Target, a redoxin domain-containing protein from leotiomyceta: MLATRRSAATAIIRASRRAALFHSTRPSFVKVGDGLPDLEVLTENSPGNKVNLAKELKEGKGLIIGSPGAFSPACSAAYVPGFANHPKLTGAGKVFVVSVNDAFVTGAWSKVIDPEQKSGIRFLGDANGEFTKALDLDFDASSIFGNHRSKRYVLVIEDGKVQKTFIEPDNTGLNGKNMRDKAPRIFAKGS

Starting antibody Fv, numbered sequentially along each chain: VH: EVQLQQPGPVLVKPGASVRMSCKASGYTLPLYWINWVKQSHGKSLEWIGIIINVIRQTKYNQKFKGKATLTVDTSSSTAYMELNSLTSEDSAVYYCTRLEVDVKKQEIMVYWGQGTSVTVSS VL: DVVLTQTPLSLPVNIGDQASISCKSTKSLDASFFGPTLDWYLQKPGQSPQLLIYLISNRASGVPDRFSGSGSGTDFTLKISRVEAEDLGVYYCFQQLGPYTFGSGTKLEIK

A model of the two together, with the target as the first chain:
């Protein structure tokens, strides 16, 4: 039965096409109008404390700040503190910083960035990168971190929908610009 | 102002280990990174590795994996580097450098120790 | 590993001259998300290195306006608009994309 051998090859081809659908071209990047991934994979302070941002931000305003890694000097000196210290932060609603790290690392990072816990920013770990990958905002950082990491991004959310996106490309870092000014520029554009 | 204090010159025999300190004094900040750097006579600077004080996470230059061990004692603001199995090629000046972040001012400060000269001789 | 090649290796100048130091990377430094992708250090004779420029073009605290950094991709430049005696020493570029590396060094010295 050549159809049976072709059926085995067809099953391999269908499995390959199913695998290709998992690996196929997806729309690039989260975009305005998208809903958030309905995933219970983010963690806060401990691995058991799961957070689902689609549920957290179903109603009201929110801000999701993606970071390539907790405890990077640039993110620790300018990027995240620029949001934490910004006078317009209180108008952003619920504010989250997400990085591809475990909950203990992100929790420790929260305590050094916001030691008085006055900013209201919640620091979440995307330990397996699932939330970041669902947004198509991951990149291969294996040479630096040994895994895929988050691009630097900001999503402005209202009532569970993306209203604005600010996404840094994979191959552009802080190209000679003052790091202290990054967050104010994002808020200036979003205000 | 932070100052980094490293021990003075040391003379050690081949095959021995040496542990050197890098103690911060002055008004220090709670989040810092300690890098260690080797400078052989007449040569450029070589990065050895980094340690983050808060989480004690380390990363090493592949050349120095197994050779160098980085630790930190946050209660005393002191970082340590141990070099094992010393050879004449390990004779160099070893610097510690401390990067601090002032989250409120959004400033990075970088401090260098004066270096520890290590001489390995039979 | 990322290799940083500096030119010239030796730069003789008179006090008051302009000076320009080049740093070339074997890999684009634009790919780093961690900000300071390329820094410049000065090591004066008998001293430890000191930070001059971070994030390609930002002067460290206390560094005079005569120092400026520029560049992108694989090509970076440090300029000194008017050299003073205190500027003499060895200049190193430094990258933080992958395993951290220093450039080969450029000695700024009197003609």
């Amino acid at each position: 039965m050549l159809a049976t051998r072709r059926s085995a090859a067809t099953a391999i081809i269908r499995a390959s096409r199913r695998a290709a659908l998992f690996h196929s071209t997806r729309p690039s990047f989260v975009k305005v109008g998208d809903g958030l991934p309905d995933l219970e994979v983010l963690t806060e302070n401990s691995p058991g404390n799961k957070v689902n941002l689609a549920k957290e931000l179903k109603e009201g305003k929110g801000l999701i700040i993606g970071s390539p890694g907790a405890f990077s000097p640039a993110c620790s000196a300018a990027y995240v503190p620029g949001f934490a210290n910004h006078p317009k932060l209180t108008g952003a609603g619920k504010v989250f910083v997400v990085s591809v790290n475990d909950a203990f690392v992100t929790g420790a990072w929260s305590k050094v960035i916001d030691p008085e816990q006055k900013s209201g920013i919640r620091f979440l770990g995307d330990a397996n990168g699932e939330f970041t990958k669902a947004l198509d905002l991951d990149f291969d950082a294996s040479s630096i971190f040994g895994n895929h990491r988050s691009k630097r991004y900001v999503l402005v959310i209202e009532d569970g929908k993306v209203q604005k996106t600010f996404i840094e490309p994979d191959n552009t870092g802080l190209n000679g610009k003052n790091m202290r000014d990054k967050a104010p520029r994002i808020f200036a554009k979003g205000s | 102002e932070v100052q980094l204090q490293q021990p003075g010159p040391v003379l050690v025999k081949p095959g021995a280990s040496v542990r050197m300190s890098c103690k911060a004094s002055g008004y220090t900040l709670p989040l810092y990174w300690i890098n260690w750097v080797k400078q052989s006579h007449g040569k450029s600077l070589e990065w050895i590795g980094i340690i983050i004080n808060v989480i004690r996470q380390t990363k090493y230059n592949q050349k120095f994996k197994g050779k160098a061990t980085l630790t930190v004692d946050t209660s005393s603001s002191t970082a340590y580097m141990e070099l094992n199995s010393l050879t004449s090629e390990d004779s160099a000046v070893y610097y510690c450098t401390r990067l601090e972040v002032d989250v409120k001012k959004q400033e990075i400060m970088v401090y260098w120790g004066q270096g520890t000269s290590v001489t390995v001789s039979s | 590993d990322v290799v940083l090649t500096q030119t010239p290796l030796s730069l003789p100048v008179n006090i008051g001259d302009q000076a320009s130091i080049s740093c070339k990377s074997t890999k684009s430094l634009d790919a780093s998300f961690f900000g300071p992708t390329l820094d410049w250090y000065l090591q004066k004779p008998g001293q430890s290195p000191q930070l001059l420029i971070y994030l390609i073009s930002n002067r460290a605290s206390g560094v005079p306006d005569r120092f400026s950094g520029s560049g992108s991709g694989t090509d970076f430049t440090l300029k000194i608009s008017r050299v003073e005696a205190e500027d003499l020493g060895v200049y190193y570029c430094f990258q933080q994309l992958g395993p951290y590396t220093f450039g080969s060094g450029t000695k700024l010295e009197i003609k």

All structures and binding outcomes here are computed, not measured.

## Round 1: Position 106

Heavy-chain Gln106, in CDR-H3, packs against target Pro81, and its backbone hydrogen-bonds to target Arg180. How does Gln106Asp alter the interaction?

Result: The predicted interaction is greatly diminished, and no reliable pose emerges. Aspartate is shorter and may lack the necessary reach.

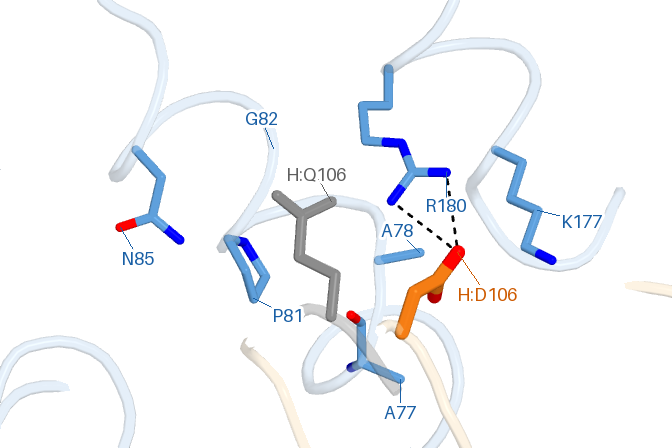
Heavy-chain Gln106Asp near target Pro81 and Arg180, with the old side chain gray, the new one orange and target residues blue. Throughout, dashed lines are the polar contacts of just the one model drawn; some don't hold up in repeat predictions, and the text doesn't count them.

## Round 2: Two light-chain aromatics

Light-chain Phe34, in CDR-L1, contacts target Pro68, Ile144 and Phe145, while framework Tyr54 hydrogen-bonds to target Arg180. What impact do Phe34Tyr and Tyr54Trp have on binding strength?

Result: Predicted strength increases, and both mutations carry forward. Tyr34 keeps target Pro68 and gains hydrogen bonds to Ser72, Arg152 and Glu168, while Trp54 packs against Arg180. New polar contacts or the broader ring could each contribute.

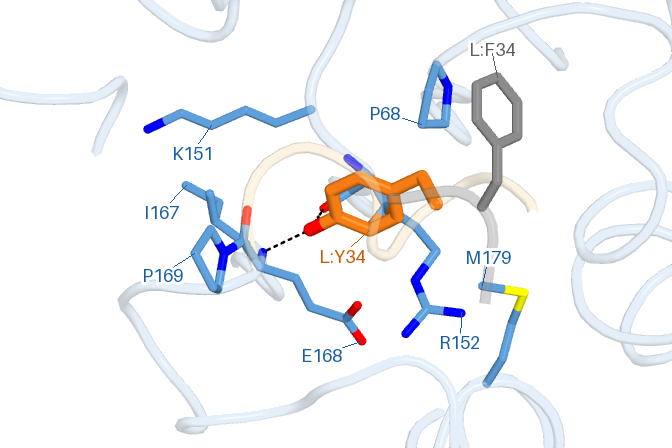
Light-chain Phe34Tyr with target Pro68, Arg152 and Glu168.

## Round 3: CDR-L3

Light-chain Pro99 rests against target Ser143. Would Pro99Asn help or hinder the binder's modelled hold on the target?

Result: Neither, by prediction, so the running best stands. Asn99 makes no lasting contact, suggesting that the Ser143 contact matters little.

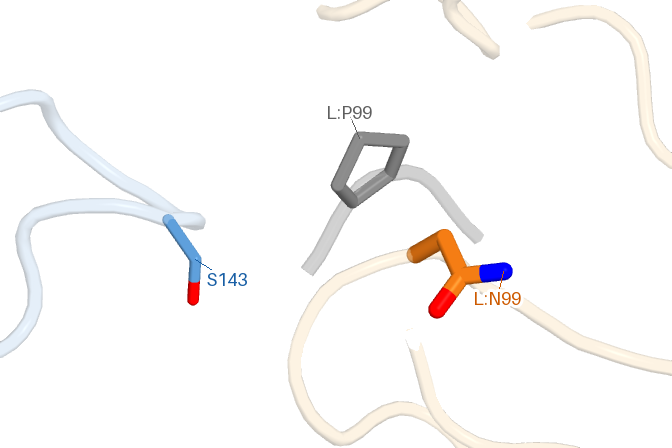
Light-chain Pro99Asn beside target Ser143.

## Round 4: Two hydroxyls

Heavy-chain Gln106 contacts target Pro81 and Arg180, and light-chain Ile56 contacts target Asn175. Do Gln106Thr and Ile56Ser bring stronger binding than the running best?

Result: No, modelled binding weakens sharply, with no dependable pose. Another short side chain at 106 is a plausible cause, but the mutations are not separated.

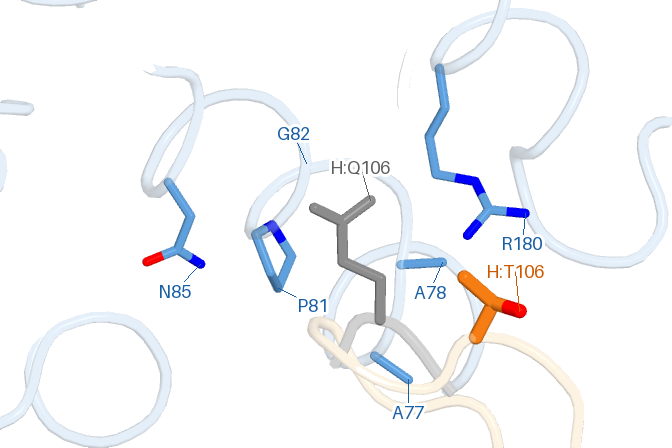
Heavy-chain Gln106Thr near target Pro81 and Arg180.

## Round 5: Valine in CDR-H3

How does heavy-chain Gln106Val, replacing that same glutamine beside target Pro81 and Arg180, alter the interaction?

Result: The computed interaction is greatly diminished, and the pose is uncertain. Short, branched valine apparently cannot stand in for a longer polar side chain.

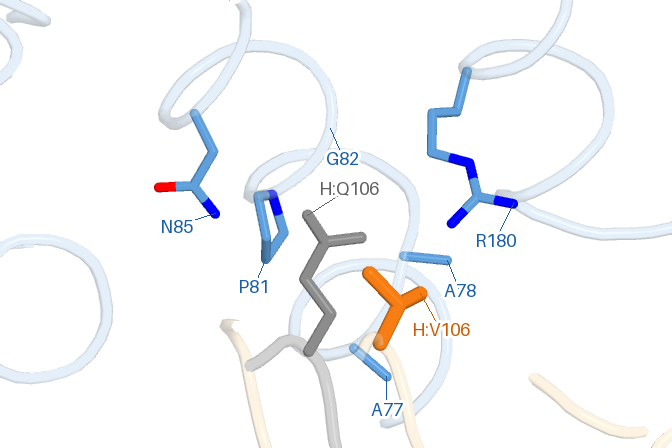
Heavy-chain Gln106Val near target Pro81 and Arg180.

## Round 6: Position 34

Light-chain Tyr34 touches target Pro68, Ser72, Arg152 and Glu168. What impact does Tyr34Asp have?

Result: Predicted strength is essentially unaffected, and Tyr34 stays. Asp34 packs against target Phe145, while light-chain Ser32 gains a backbone hydrogen bond to target Arg152 and Phe33 reaches target Phe139. These neighbours may compensate, so the tyrosine appears dispensable.

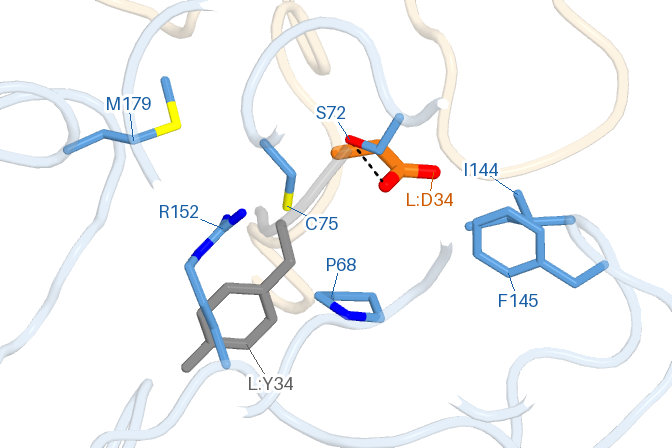
Light-chain Tyr34Asp with target Pro68, Phe145 and Arg152.

## Round 7: CDR-H3 and CDR-L1

Heavy-chain Lys105 has no stable contact, Gln106 meets target Pro81 and Arg180, and light-chain Tyr34 retains its contacts around target Arg152. Would Lys105Asn, Gln106Val and Tyr34Leu together yield a better binder or a worse one?

Result: Far worse, in the prediction, with no trustworthy pose. Gln106Val alone did likewise, so little can be inferred about its companions.

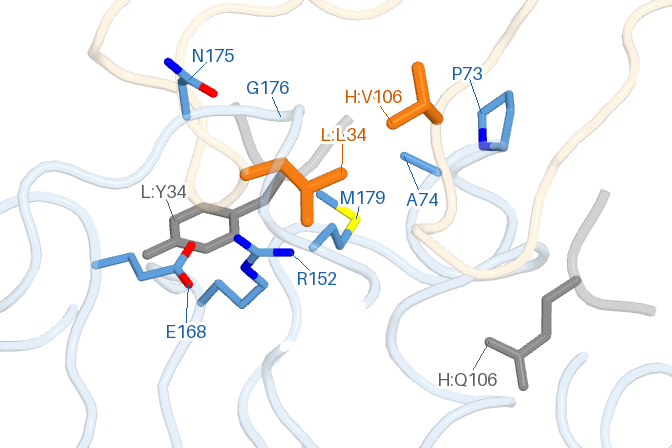
Light-chain Tyr34Leu and heavy-chain Gln106Val, laid onto the earlier design's pose, with target Arg152, Glu168 and Met179.

## Round 8: Glycine and proline

Heavy-chain Asn53 makes no lasting contact, light-chain Phe33 packs against target Glu168 and Pro169, and light-chain Gly98 grazes target Ser143 and Ile144. Do Asn53His, Phe33Gly and Gly98Pro bring stronger binding?

Result: Yes, stronger binding is predicted, and all three carry forward. The pose shifts: Pro98 packs against target Ile144, Gly33 brushes target Pro68, Phe139 and Arg152, and His53 still has no steady partner. The light-chain Tyr34 backbone now bonds to target Arg152. Glycine may let CDR-L1 settle while proline adds nonpolar contact, but neither is tested alone.

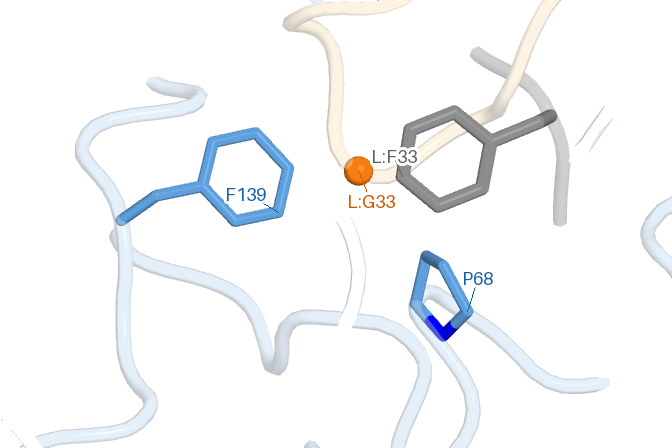
Light-chain Phe33Gly near target Pro68 and Phe139, with the old binder laid onto the new pose.

## Round 9: Smaller side chains

Light-chain Trp54 now lies against target Ala77, and light-chain Leu97 skims target Ile144. How do Trp54Leu and Leu97Ala alter the interaction?

Result: The modelled interaction is diminished, and the running best stands. The pose shifts, and neither replacement holds a contact. Losing the broad ring against the target's helix may be responsible, although Leu97Ala could contribute.

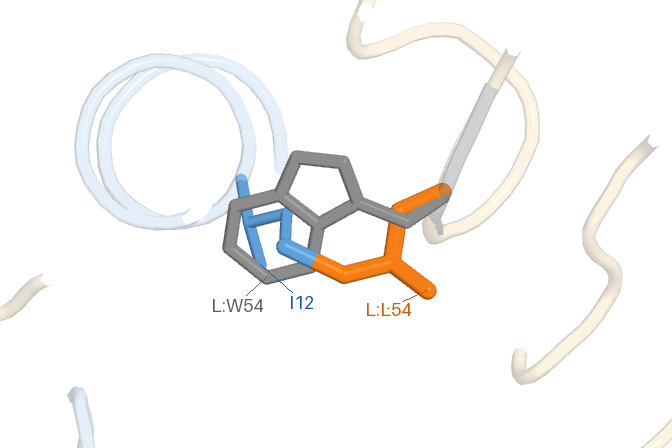
Light-chain Trp54Leu with target Ile12, the old binder laid onto the new pose.

## Round 10: Three loops

Heavy-chain Ile55 packs against target Phe71, heavy-chain Leu99 against target Pro73, and light-chain Gly35 lightly touches target Arg152 and Glu168. What impact do Ile55Arg, Leu99Val and Gly35Ser have?

Result: Predicted strength decreases greatly. Arg55 contacts target Phe71 and Val105, and Ser35 hydrogen-bonds to target Glu168, but Val99 loses Pro73. Heavy-chain Trp33, Ile52 and Val54 also lose target Ser76, Phe71 and Val112, respectively. Disrupted nonpolar packing probably outweighs the new contacts, though no single mutation can be blamed.

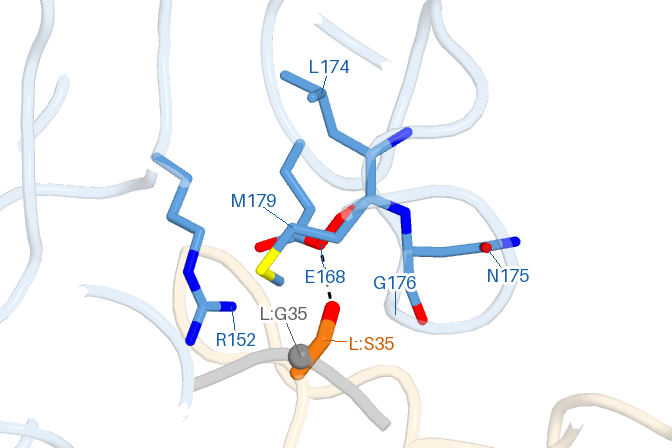
Light-chain Gly35Ser near target Arg152 and Glu168.

## Round 11: Glutamate in CDR-H3

Heavy-chain Gln106 still contacts target Pro81 and Arg180. Would Gln106Glu leave the binder better off or worse off?

Result: Better, as modelled, and it joins the running best. Glu106 keeps both contacts and adds a hydrogen bond to target Asn85, while light-chain Trp54 gains target Ala78. Glutamate matches glutamine's length and is a strong hydrogen-bond acceptor. Since aspartate fared poorly, reach seems necessary for the charge to help.

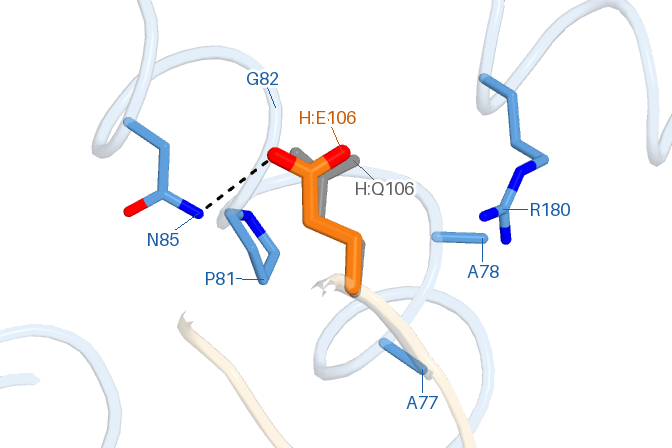
Heavy-chain Gln106Glu with target Pro81, Asn85 and Arg180.

## Round 12: Exchanging rings

Heavy-chain Trp33 hydrogen-bonds to the backbone of target Phe71 and packs against Phe71, Pro73 and Ser76. Light-chain Ile56 grazes target Leu174 and Asn175, and Pro98 contacts target Ile144. Do Trp33Ile, Ile56Met and Pro98Tyr bring stronger binding?

Result: No, predicted binding weakens severely, leaving no credible pose. Isoleucine lacks tryptophan's broad face and hydrogen-bond donor, making Trp33Ile the likeliest cause, though it is not isolated.

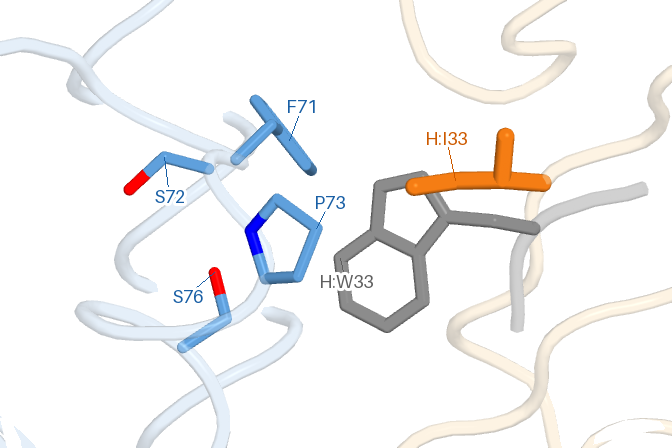
Heavy-chain Trp33Ile with target Phe71, Pro73 and Ser76.

## Round 13: Larger side chains

Heavy-chain Leu31 packs against target Phe71 and Val112. Light-chain Lys27 has no steady partner, and Pro98 contacts target Ile144. How do Leu31Tyr, Lys27Arg and Pro98Glu alter the interaction?

Result: The computed interaction is diminished, and the mutations are dropped. The binder adopts a different pose, with Tyr31 against target Lys94 and neither Arg27 nor Glu98 engaged. Added bulk at 31 or charge at 98 may suit the original nonpolar patches poorly.

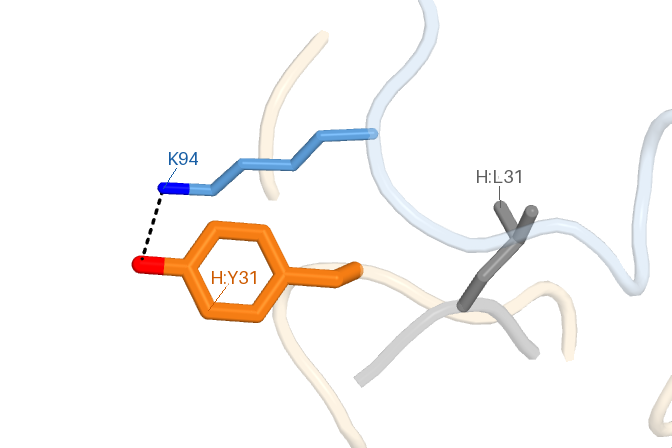
Heavy-chain Leu31Tyr beside target Lys94, with the old binder laid onto the new pose.

## Round 14: Asparagine in CDR-H3

Heavy-chain Glu106 contacts target Pro81, Asn85 and Arg180. What impact does Glu106Asn have?

Result: Predicted strength decreases greatly. Asn106 retains target Pro81 and Arg180 but loses the Asn85 bond. That loss alone hardly explains the size of the drop, since glutamine also lacked the bond, but it fits a preference for length.

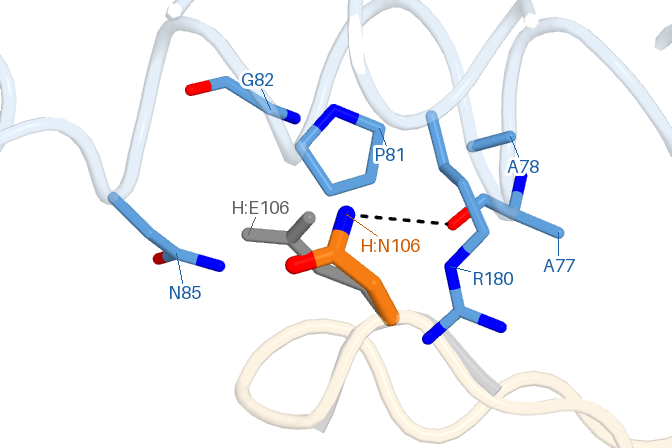
Heavy-chain Glu106Asn with target Pro81, Asn85 and Arg180.

## What the target wants

The overall best comes from round 11 and is predicted to bind far better than the start. It carries heavy-chain Asn53His and Gln106Glu, and light-chain Phe33Gly, Phe34Tyr, Tyr54Trp and Gly98Pro.

Final sequence: VH: EVQLQQPGPVLVKPGASVRMSCKASGYTLPLYWINWVKQSHGKSLEWIGIIIHVIRQTKYNQKFKGKATLTVDTSSSTAYMELNSLTSEDSAVYYCTRLEVDVKKEEIMVYWGQGTSVTVSS VL: DVVLTQTPLSLPVNIGDQASISCKSTKSLDASGYGPTLDWYLQKPGQSPQLLIWLISNRASGVPDRFSGSGSGTDFTLKISRVEAEDLGVYYCFQQLPPYTFGSGTKLEIK

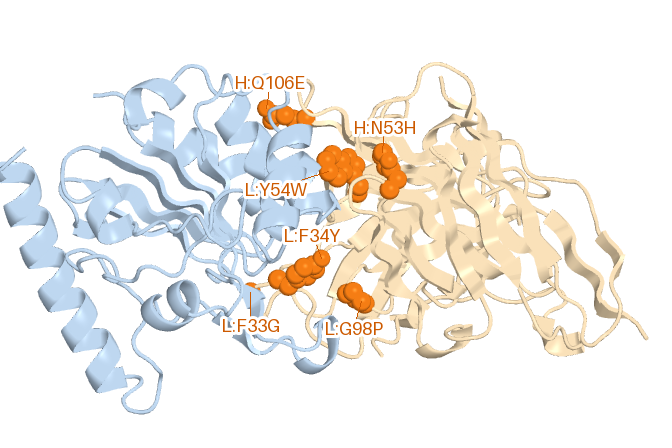
The final complex, with the target pale blue, the binder pale orange and side chains that differ from the start as orange spheres.

The predictions most clearly favor a long polar side chain at heavy-chain 106, preferably glutamate, beside target Pro81, Asn85 and Arg180. They also favor keeping the heavy chain's nonpolar cluster: Leu31, Trp33, Ile52, Val54 and Ile55 around target Phe71, Leu99 on Pro73, and Val101 and Val103 along the helix from Ser76 to Asn85.

On the light chain, evidence from combined mutations favors tryptophan at 54 against target Ala77, Ala78 and Arg180, proline at 98 against Ile144, and glycine at 33, where the loop backbone bonds to Arg152. Light-chain 34 and 99 appear more tolerant.

The models argue against short side chains at heavy-chain 106 and, less decisively, against shrinking either tryptophan or adding bulk or charge around target Phe71 and Ile144.